# Editing an antibody Fv against a YbjN domain protein

The most distinctive residue of this site is a glutamine on an aspartate-rich loop, next to a set of strands carrying a mix of polar and hydrophobic side chains. The target is a YbjN domain-containing protein from Croceibacterium atlanticum, and the sequence may cover just one domain.

Target sequence: MLVKRLPIAAAMALAFAATPAMAQDGAECPAGLVCASEPQTVVDALERAGLEPELGTDDQGDPKIVGQHGNWTFNLFFYDCVDNADCKALQFEIAFNNDDGLNTLELANEWNRTKRFGQLSLGENDLLNFSYDVTAVGGLTQDNFADVADWWIVLLDGLSDFFMDHGA

Starting Fv: VH: QVQLLESGAVLARPGTSVKISCKASGFTDTRYSIHWVKQRPGQGLEWIGGNNVHRDTPMYDPKFQGRVTITADTSTSTVFMELSSLRSEDTAVYYCARYDRYTPDYWGQGTLVTVSS VL: DIQMTQSPSSLSASVGDRVTITCKASQDIYNELSWYQQKPEKAPKSLIYYASVLADGVPSRFSGSGSGTDYTLTISSLQPEDFATYYCLQTNNLPLTFGGGTKVEIK

All structures and binding effects here were computed, and none was measured. Binder residues are marked HC (heavy chain) or LC (light chain), and unmarked residues are the target's. Numbering is sequential along each chain. Each variant was built on and compared with the parent, meaning the best design at that point.

## Variant 1: LC Y49S and LC L94K

The LC took Y to S at position 49 and L to K at position 94. LC Y49, a framework residue, had hydrogen-bonded to N125 and the E124 backbone, while LC L94 in CDR-L3 had rested against T57.

Predicted affinity fell sharply. No reliable pose emerged, so the new contacts were unknown. Serine was probably too short to replace the tyrosine, though either edit could have been responsible.

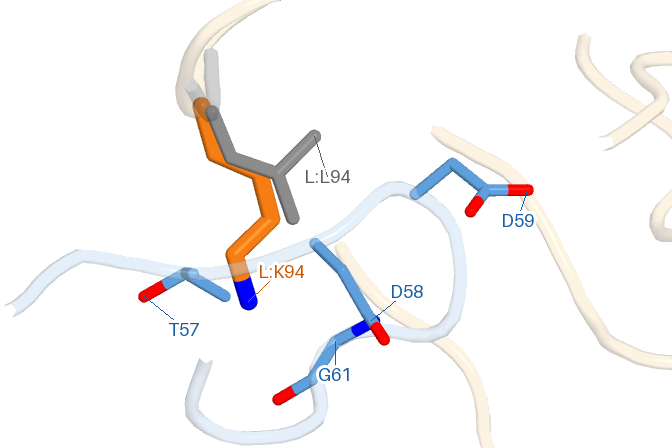
LC L94K laid onto the parent's pose near target T57, D58 and D59, with the old side chain gray, the new one orange and target residues blue. Dashes in these pictures mark polar contacts in a single prediction; only those that persist from model to model count as bonds in the text.

## Variant 2: HC R101H, LC A51T and LC V53T

This variant combined R to H at HC position 101, A to T at LC position 51 and V to T at LC position 53. HC R101 in CDR-H3 had packed against F77 and hydrogen-bonded to Y79. In CDR-L2, LC A51 had no lasting contact, and LC V53 only grazed N97, N125 and L127.

The combination was predicted to improve binding and became the parent. HC H101 kept F77, leaned on D58 and hydrogen-bonded to D59 instead of Y79. LC T53 bonded to N97 and packed against N125, while LC T51 stayed out of contact. LC Y49 and LC D56 gained contacts with N125, but HC Y102 lost its bond to E93. The imidazole and the added hydroxyl plausibly suited their polar neighbors, although no edit was tested alone.

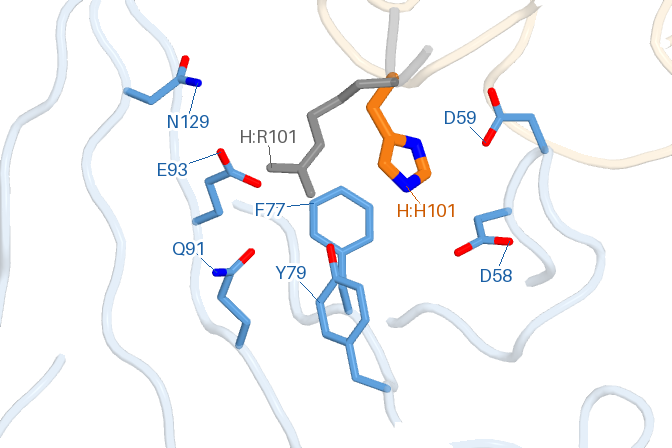
HC R101H with target D58, D59, F77 and Y79.

## Variant 3: LC E32Y

The edit was E to Y at LC position 32, in CDR-L1. The glutamate had formed a salt bridge with K64 and a hydrogen bond with N75.

Tyrosine was predicted to stabilize the complex and was carried forward. It gave up the salt bridge but kept a bond to N75 and added packing there. HC Y102 regained E93, and the HC S33 backbone bonded to Q60. Burying a ring, and removing a negative charge facing a mostly acidic surface, may have outweighed the ion pair.

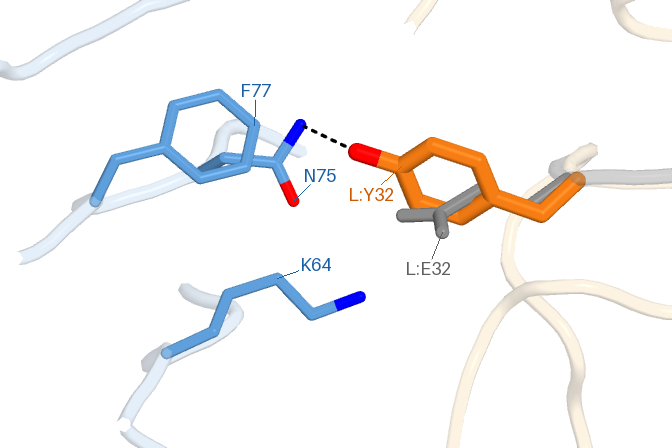
LC E32Y with target K64, N75 and F77.

## Variant 4: LC S52L

Next came S to L at LC position 52, where the CDR-L2 serine had hydrogen-bonded to N97 and D99.

The change was predicted to impair binding, so the serine stayed. Leucine lay against N97 but could not replace the hydrogen bonds. This polar loop seemed to favor a small hydroxyl over extra hydrophobic surface.

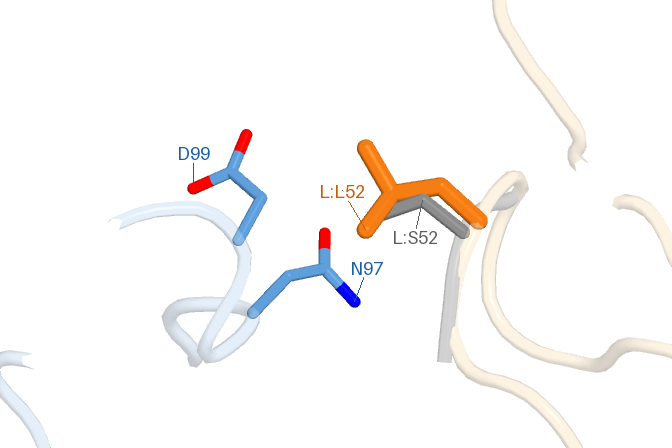
LC S52L with target N97 and D99.

## Variant 5: LC Y49K

Here the edit was Y to K at LC position 49. The tyrosine had packed against N125 and hydrogen-bonded to both it and the E124 backbone.

This was predicted to destabilize the complex severely, and the modelled placement became uncertain. A lysine near E124 might look attractive, but a flexible chain probably could not reproduce a rigid ring holding its hydroxyl in place.

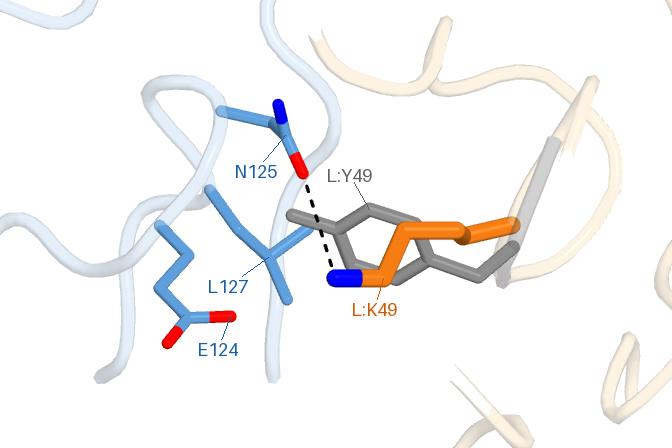
LC Y49K with target E124, N125 and L127.

## Variant 6: LC Y30K

Another tyrosine was exchanged, with Y to K at LC position 30. This CDR-L1 residue had covered E54, V66 and T73 and hydrogen-bonded to E54.

Predicted affinity fell steeply, with no dependable pose to inspect. Lysine could in principle pair with E54, but it likely made a poor cover for the nonpolar surfaces of V66 and T73.

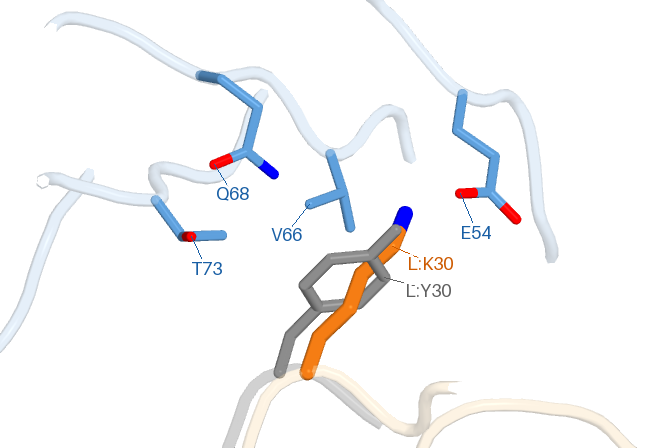
LC Y30K laid onto the parent's pose near target E54, V66, Q68 and T73.

## Variant 7: HC T57E and HC D100K

The HC received T to E at position 57 and D to K at position 100. HC T57 in CDR-H2 had packed against D83, and HC D100 in CDR-H3 had only brushed D59 and Q60.

Together they were predicted to diminish binding greatly, and the Fv found no convincing placement. Glutamate may have repelled D83, or lysine may have disturbed CDR-H3. The pairing left the cause unresolved.

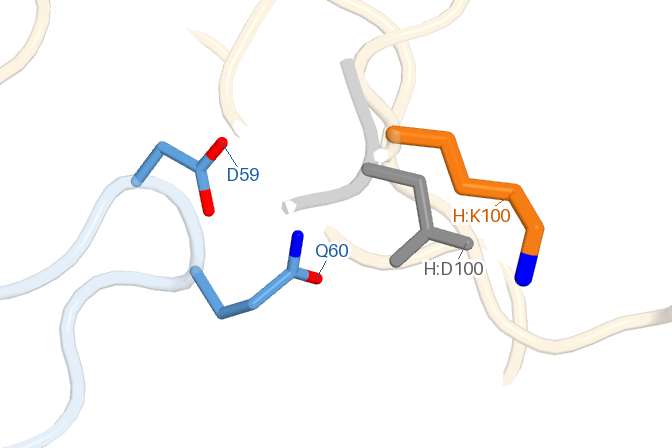
HC D100K laid onto the parent's pose near target D59 and Q60.

## Variant 8: HC H101D and LC Y30F

This variant paired H to D at HC position 101 with Y to F at LC position 30. The histidine had packed against D58 and F77, and the tyrosine had engaged E54, V66 and T73.

A large drop in predicted affinity followed. HC D101 made only marginal contact with D59, and LC F30 held V66 and T73 but lost E54. Bonds from HC S33 and HC R55 to Q60, and from LC N92 to K64, also disappeared, though the HC R31 backbone picked up Q60. Repulsion from the acidic loop and the missing hydroxyl were both plausible causes.

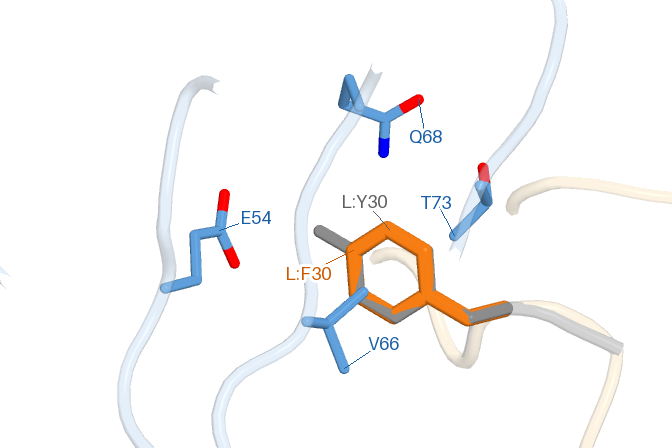
LC Y30F with target E54, V66, Q68 and T73.

## Variant 9: LC N93Y

The single edit was N to Y at LC position 93, where the CDR-L3 asparagine had hydrogen-bonded to the T57 backbone.

Tyrosine was predicted to impair binding badly, and no trustworthy pose remained. A compact amide suits pairing with exposed backbone, and the ring may have been too bulky for that approach.

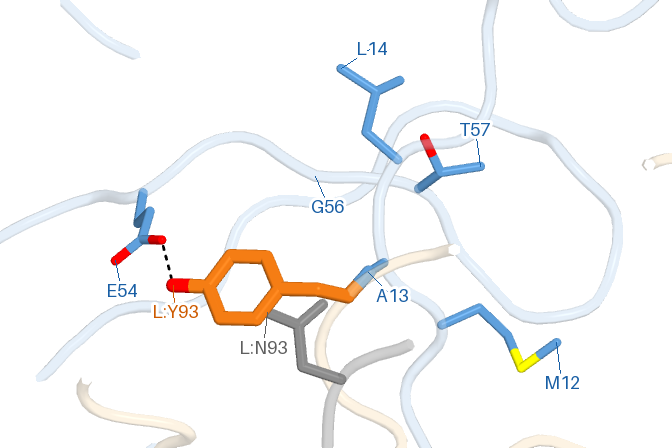
LC N93Y with target E54, G56 and T57.

## Variant 10: HC H101N, LC D56S and LC N93H

The edits were H to N at HC position 101, D to S at LC position 56 and N to H at LC position 93. HC H101 had rested on D58 and F77, and LC N93 had bonded to the T57 backbone. LC D56 in CDR-L2 had bonded to N125 while sitting near the like charge of E124.

The set was predicted to destabilize the complex heavily, leaving its geometry unresolved. Losing the ring at HC 101 or adding one at LC 93 would fit earlier results, but the effects could not be separated.

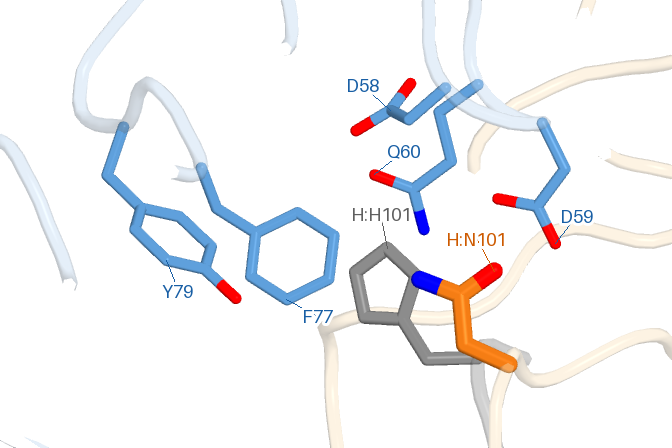
HC H101N with target D58, D59, Q60 and F77.

## Variant 11: HC S33R and LC S52K

Serines gave way to basic residues, with S to R at HC position 33 and S to K at LC position 52. HC S33 in CDR-H1 had hydrogen-bonded to Q60 and the D59 backbone, and LC S52 to N97 and D99.

Predicted affinity plunged, and no credible pose was found. Despite the nearby acids, long cationic side chains may not have fitted where serines sat close against the target.

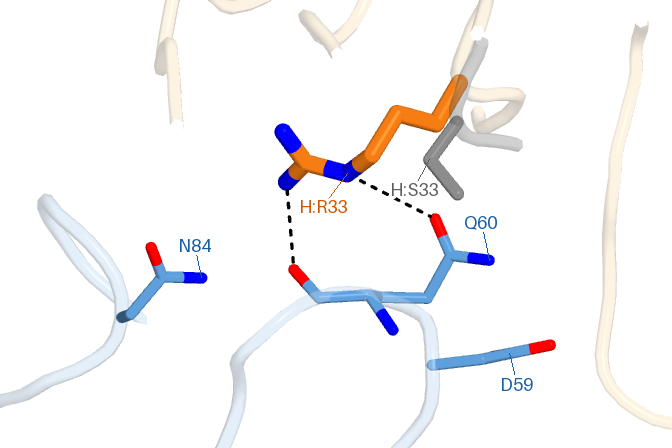
HC S33R with target D59, Q60 and N84.

## Variant 12: LC L94T

This time the edit was L to T at LC position 94, whose leucine had packed against T57.

Threonine was predicted to diminish binding and was not kept. It still touched T57 and added a backbone-to-backbone hydrogen bond there. LC T53 gained packing on N125, while HC H101 lost its packing on D58. That loss or the smaller side chain might have mattered, but the contacts gave no clear explanation.

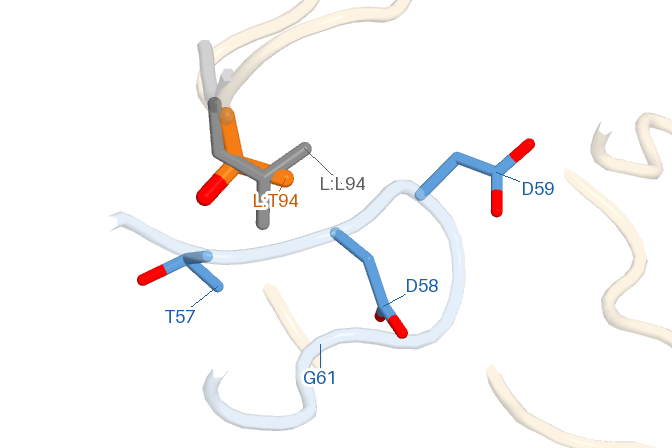
LC L94T with target T57, D58, D59 and G61.

## Variant 13: HC N52G, LC Y49L and LC L54R

This variant joined N to G at HC position 52, Y to L at LC position 49 and L to R at LC position 54. HC N52 in CDR-H2 had bonded to the Q60 backbone, LC Y49 had held E124 and N125, and LC L54 had just skimmed N125.

The edits were predicted to impair binding severely. HC G52 hardly reached Q60, LC L49 kept only packing on N125, and LC R54 remained peripheral. HC R98 gained a salt bridge with E124, and HC R31 and HC H101 bonded to Y79. However, the contacts of HC S33 with Q60, HC H101 with D58 and HC Y102 with N75 were reduced or lost. Removing polar anchors at opposite ends of the site probably outweighed the gains.

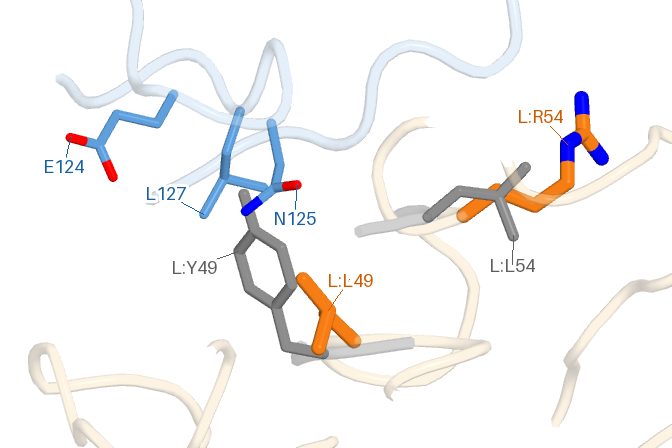
LC Y49L and LC L54R with target E124, N125 and L127.

## Variant 14: HC R31D and LC T91H

The edits were R to D at HC position 31 and T to H at LC position 91. HC R31 in CDR-H1 had by then only grazed Q60, and LC T91 in CDR-L3 had no consistent target contact.

The pair was predicted to boost binding and became the parent. HC D31 still only grazed Q60, LC H91 lightly touched D59, and HC R55 lost its bond to the Q60 backbone. These contacts did not explain the gain, and neither edit could be credited alone.

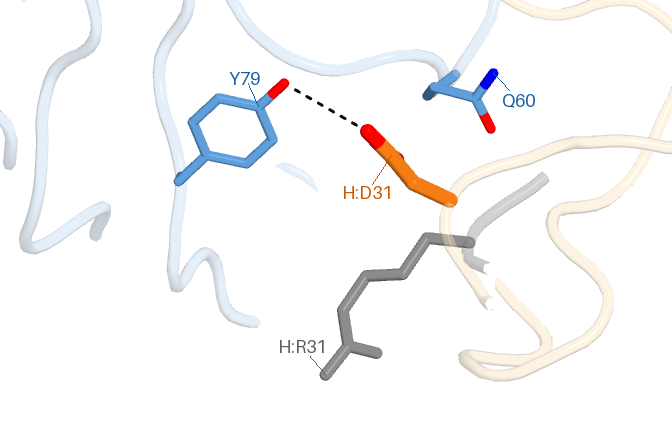
HC R31D with target Q60 and Y79.

## Variant 15: HC Y102M and LC Y50L

Here Y to M at HC position 102 accompanied Y to L at LC position 50. Both tyrosines had packed against A95 and L127. HC Y102 had also hydrogen-bonded to N75 and E93, and the LC Y50 backbone to N97.

Predicted affinity fell a long way. HC M102 only skimmed E93, A95 and N129, and LC L50 made no stable contact. LC Y49 gained packing on L127, but LC S52 lost D99. Aliphatic side chains apparently could not replace the broad rings over this patch.

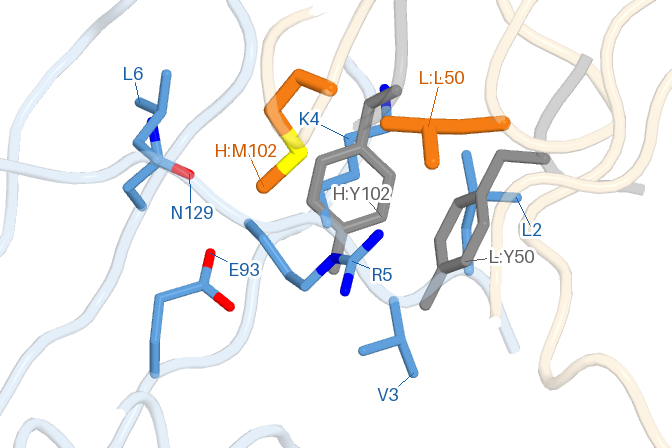
HC Y102M and LC Y50L with target E93, N129 and the N-terminal stretch L2 to L6.

## Variant 16: HC Y102L, LC Y32S and LC T53Y

This variant carried Y to L at HC position 102, Y to S at LC position 32 and T to Y at LC position 53. HC Y102 had engaged N75, E93, A95 and L127, LC Y32 had held N75, and LC T53 had bonded to N97.

The combination was predicted to destabilize the complex greatly, and the Fv shifted on the target. HC L102 packed against F77 and E93, LC S32 bonded to K64, and LC Y53 covered A95 and L127 while bonding to the A95 backbone. LC Y30 lost T73, LC Y49 lost its N125 bond, and HC D31 came near the like charge of D62. The new ring seemed to take over the vacated patch at the cost of the original alignment.

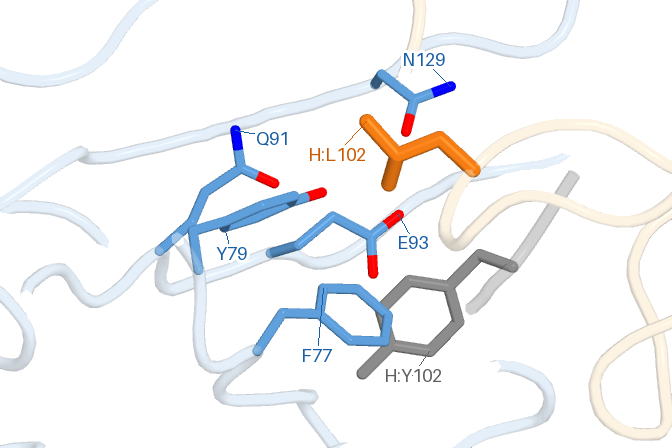
HC Y102L, with the old binder laid onto the new pose, near target F77, Y79, E93 and N129.

## Variant 17: LC D56N

The edit was D to N at LC position 56, where the aspartate had hydrogen-bonded to N125.

Predicted affinity was essentially unchanged, and the parent was retained. Asparagine kept the N125 bond and added packing and a hydrogen bond with E124. Contacts at this edge may have been too exposed to contribute much.

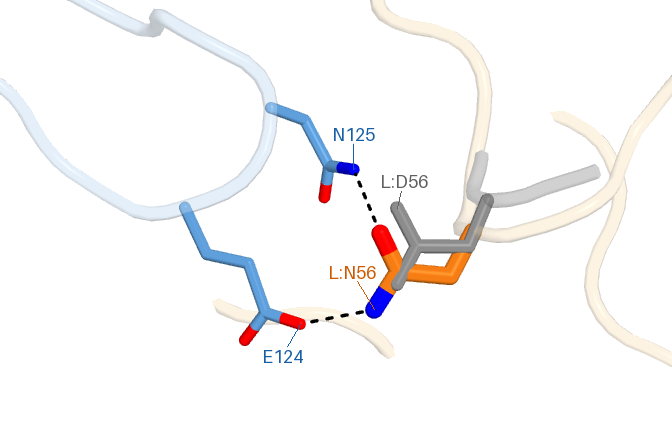
LC D56N with target E124 and N125.

## The resulting design

Variant 14 was the best overall, with a confidently modelled interface and much higher predicted affinity than the start. It carried HC R31D and R101H, plus LC E32Y, A51T, V53T and T91H.

Final Fv: VH: QVQLLESGAVLARPGTSVKISCKASGFTDTDYSIHWVKQRPGQGLEWIGGNNVHRDTPMYDPKFQGRVTITADTSTSTVFMELSSLRSEDTAVYYCARYDHYTPDYWGQGTLVTVSS VL: DIQMTQSPSSLSASVGDRVTITCKASQDIYNYLSWYQQKPEKAPKSLIYYTSTLADGVPSRFSGSGSGTDYTLTISSLQPEDFATYYCLQHNNLPLTFGGGTKVEIK

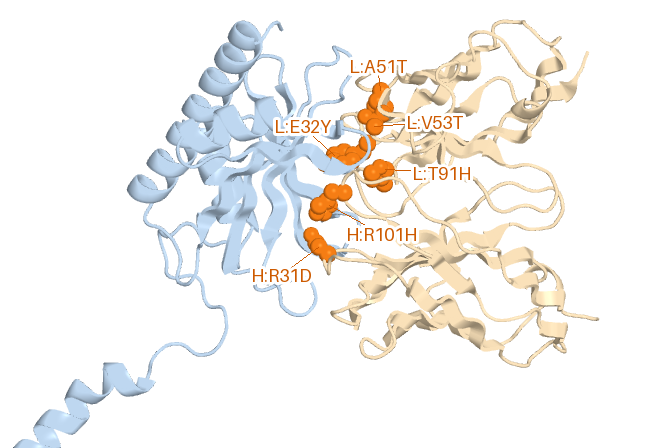
The whole final complex, with the target pale blue, the binder pale orange and side chains that differ from the start as orange spheres.

## What this target wants from a binder

The predictions favored tyrosines that could both pack and hydrogen-bond: LC Y30 over E54, V66 and T73, LC Y32 on N75, and LC Y49 at E124 and N125. HC Y102 and LC Y50 covered A95 and L127, with HC Y102 also bonding to N75 and E93, though these rings were only replaced alongside other edits.

Around the loops, the models favored compact polar residues. These were HC S33, H35 and N52 at D59 and Q60, LC S52 and T53 at N97 (with LC S52 also reaching D99), and LC N93 on the T57 backbone. HC H101 spanned the acidic loop and F77, HC R55 paired with D62, and leucine was preferred to threonine at LC 94.

The predictions argued against trading the contact tyrosines for lysine or smaller residues, and against adding bulk at LC 52 or LC 93. Although the site is acidic, every variant that introduced lysine or arginine was predicted to bind much worse, so shape and hydrogen-bond placement appeared to be better guides than net charge.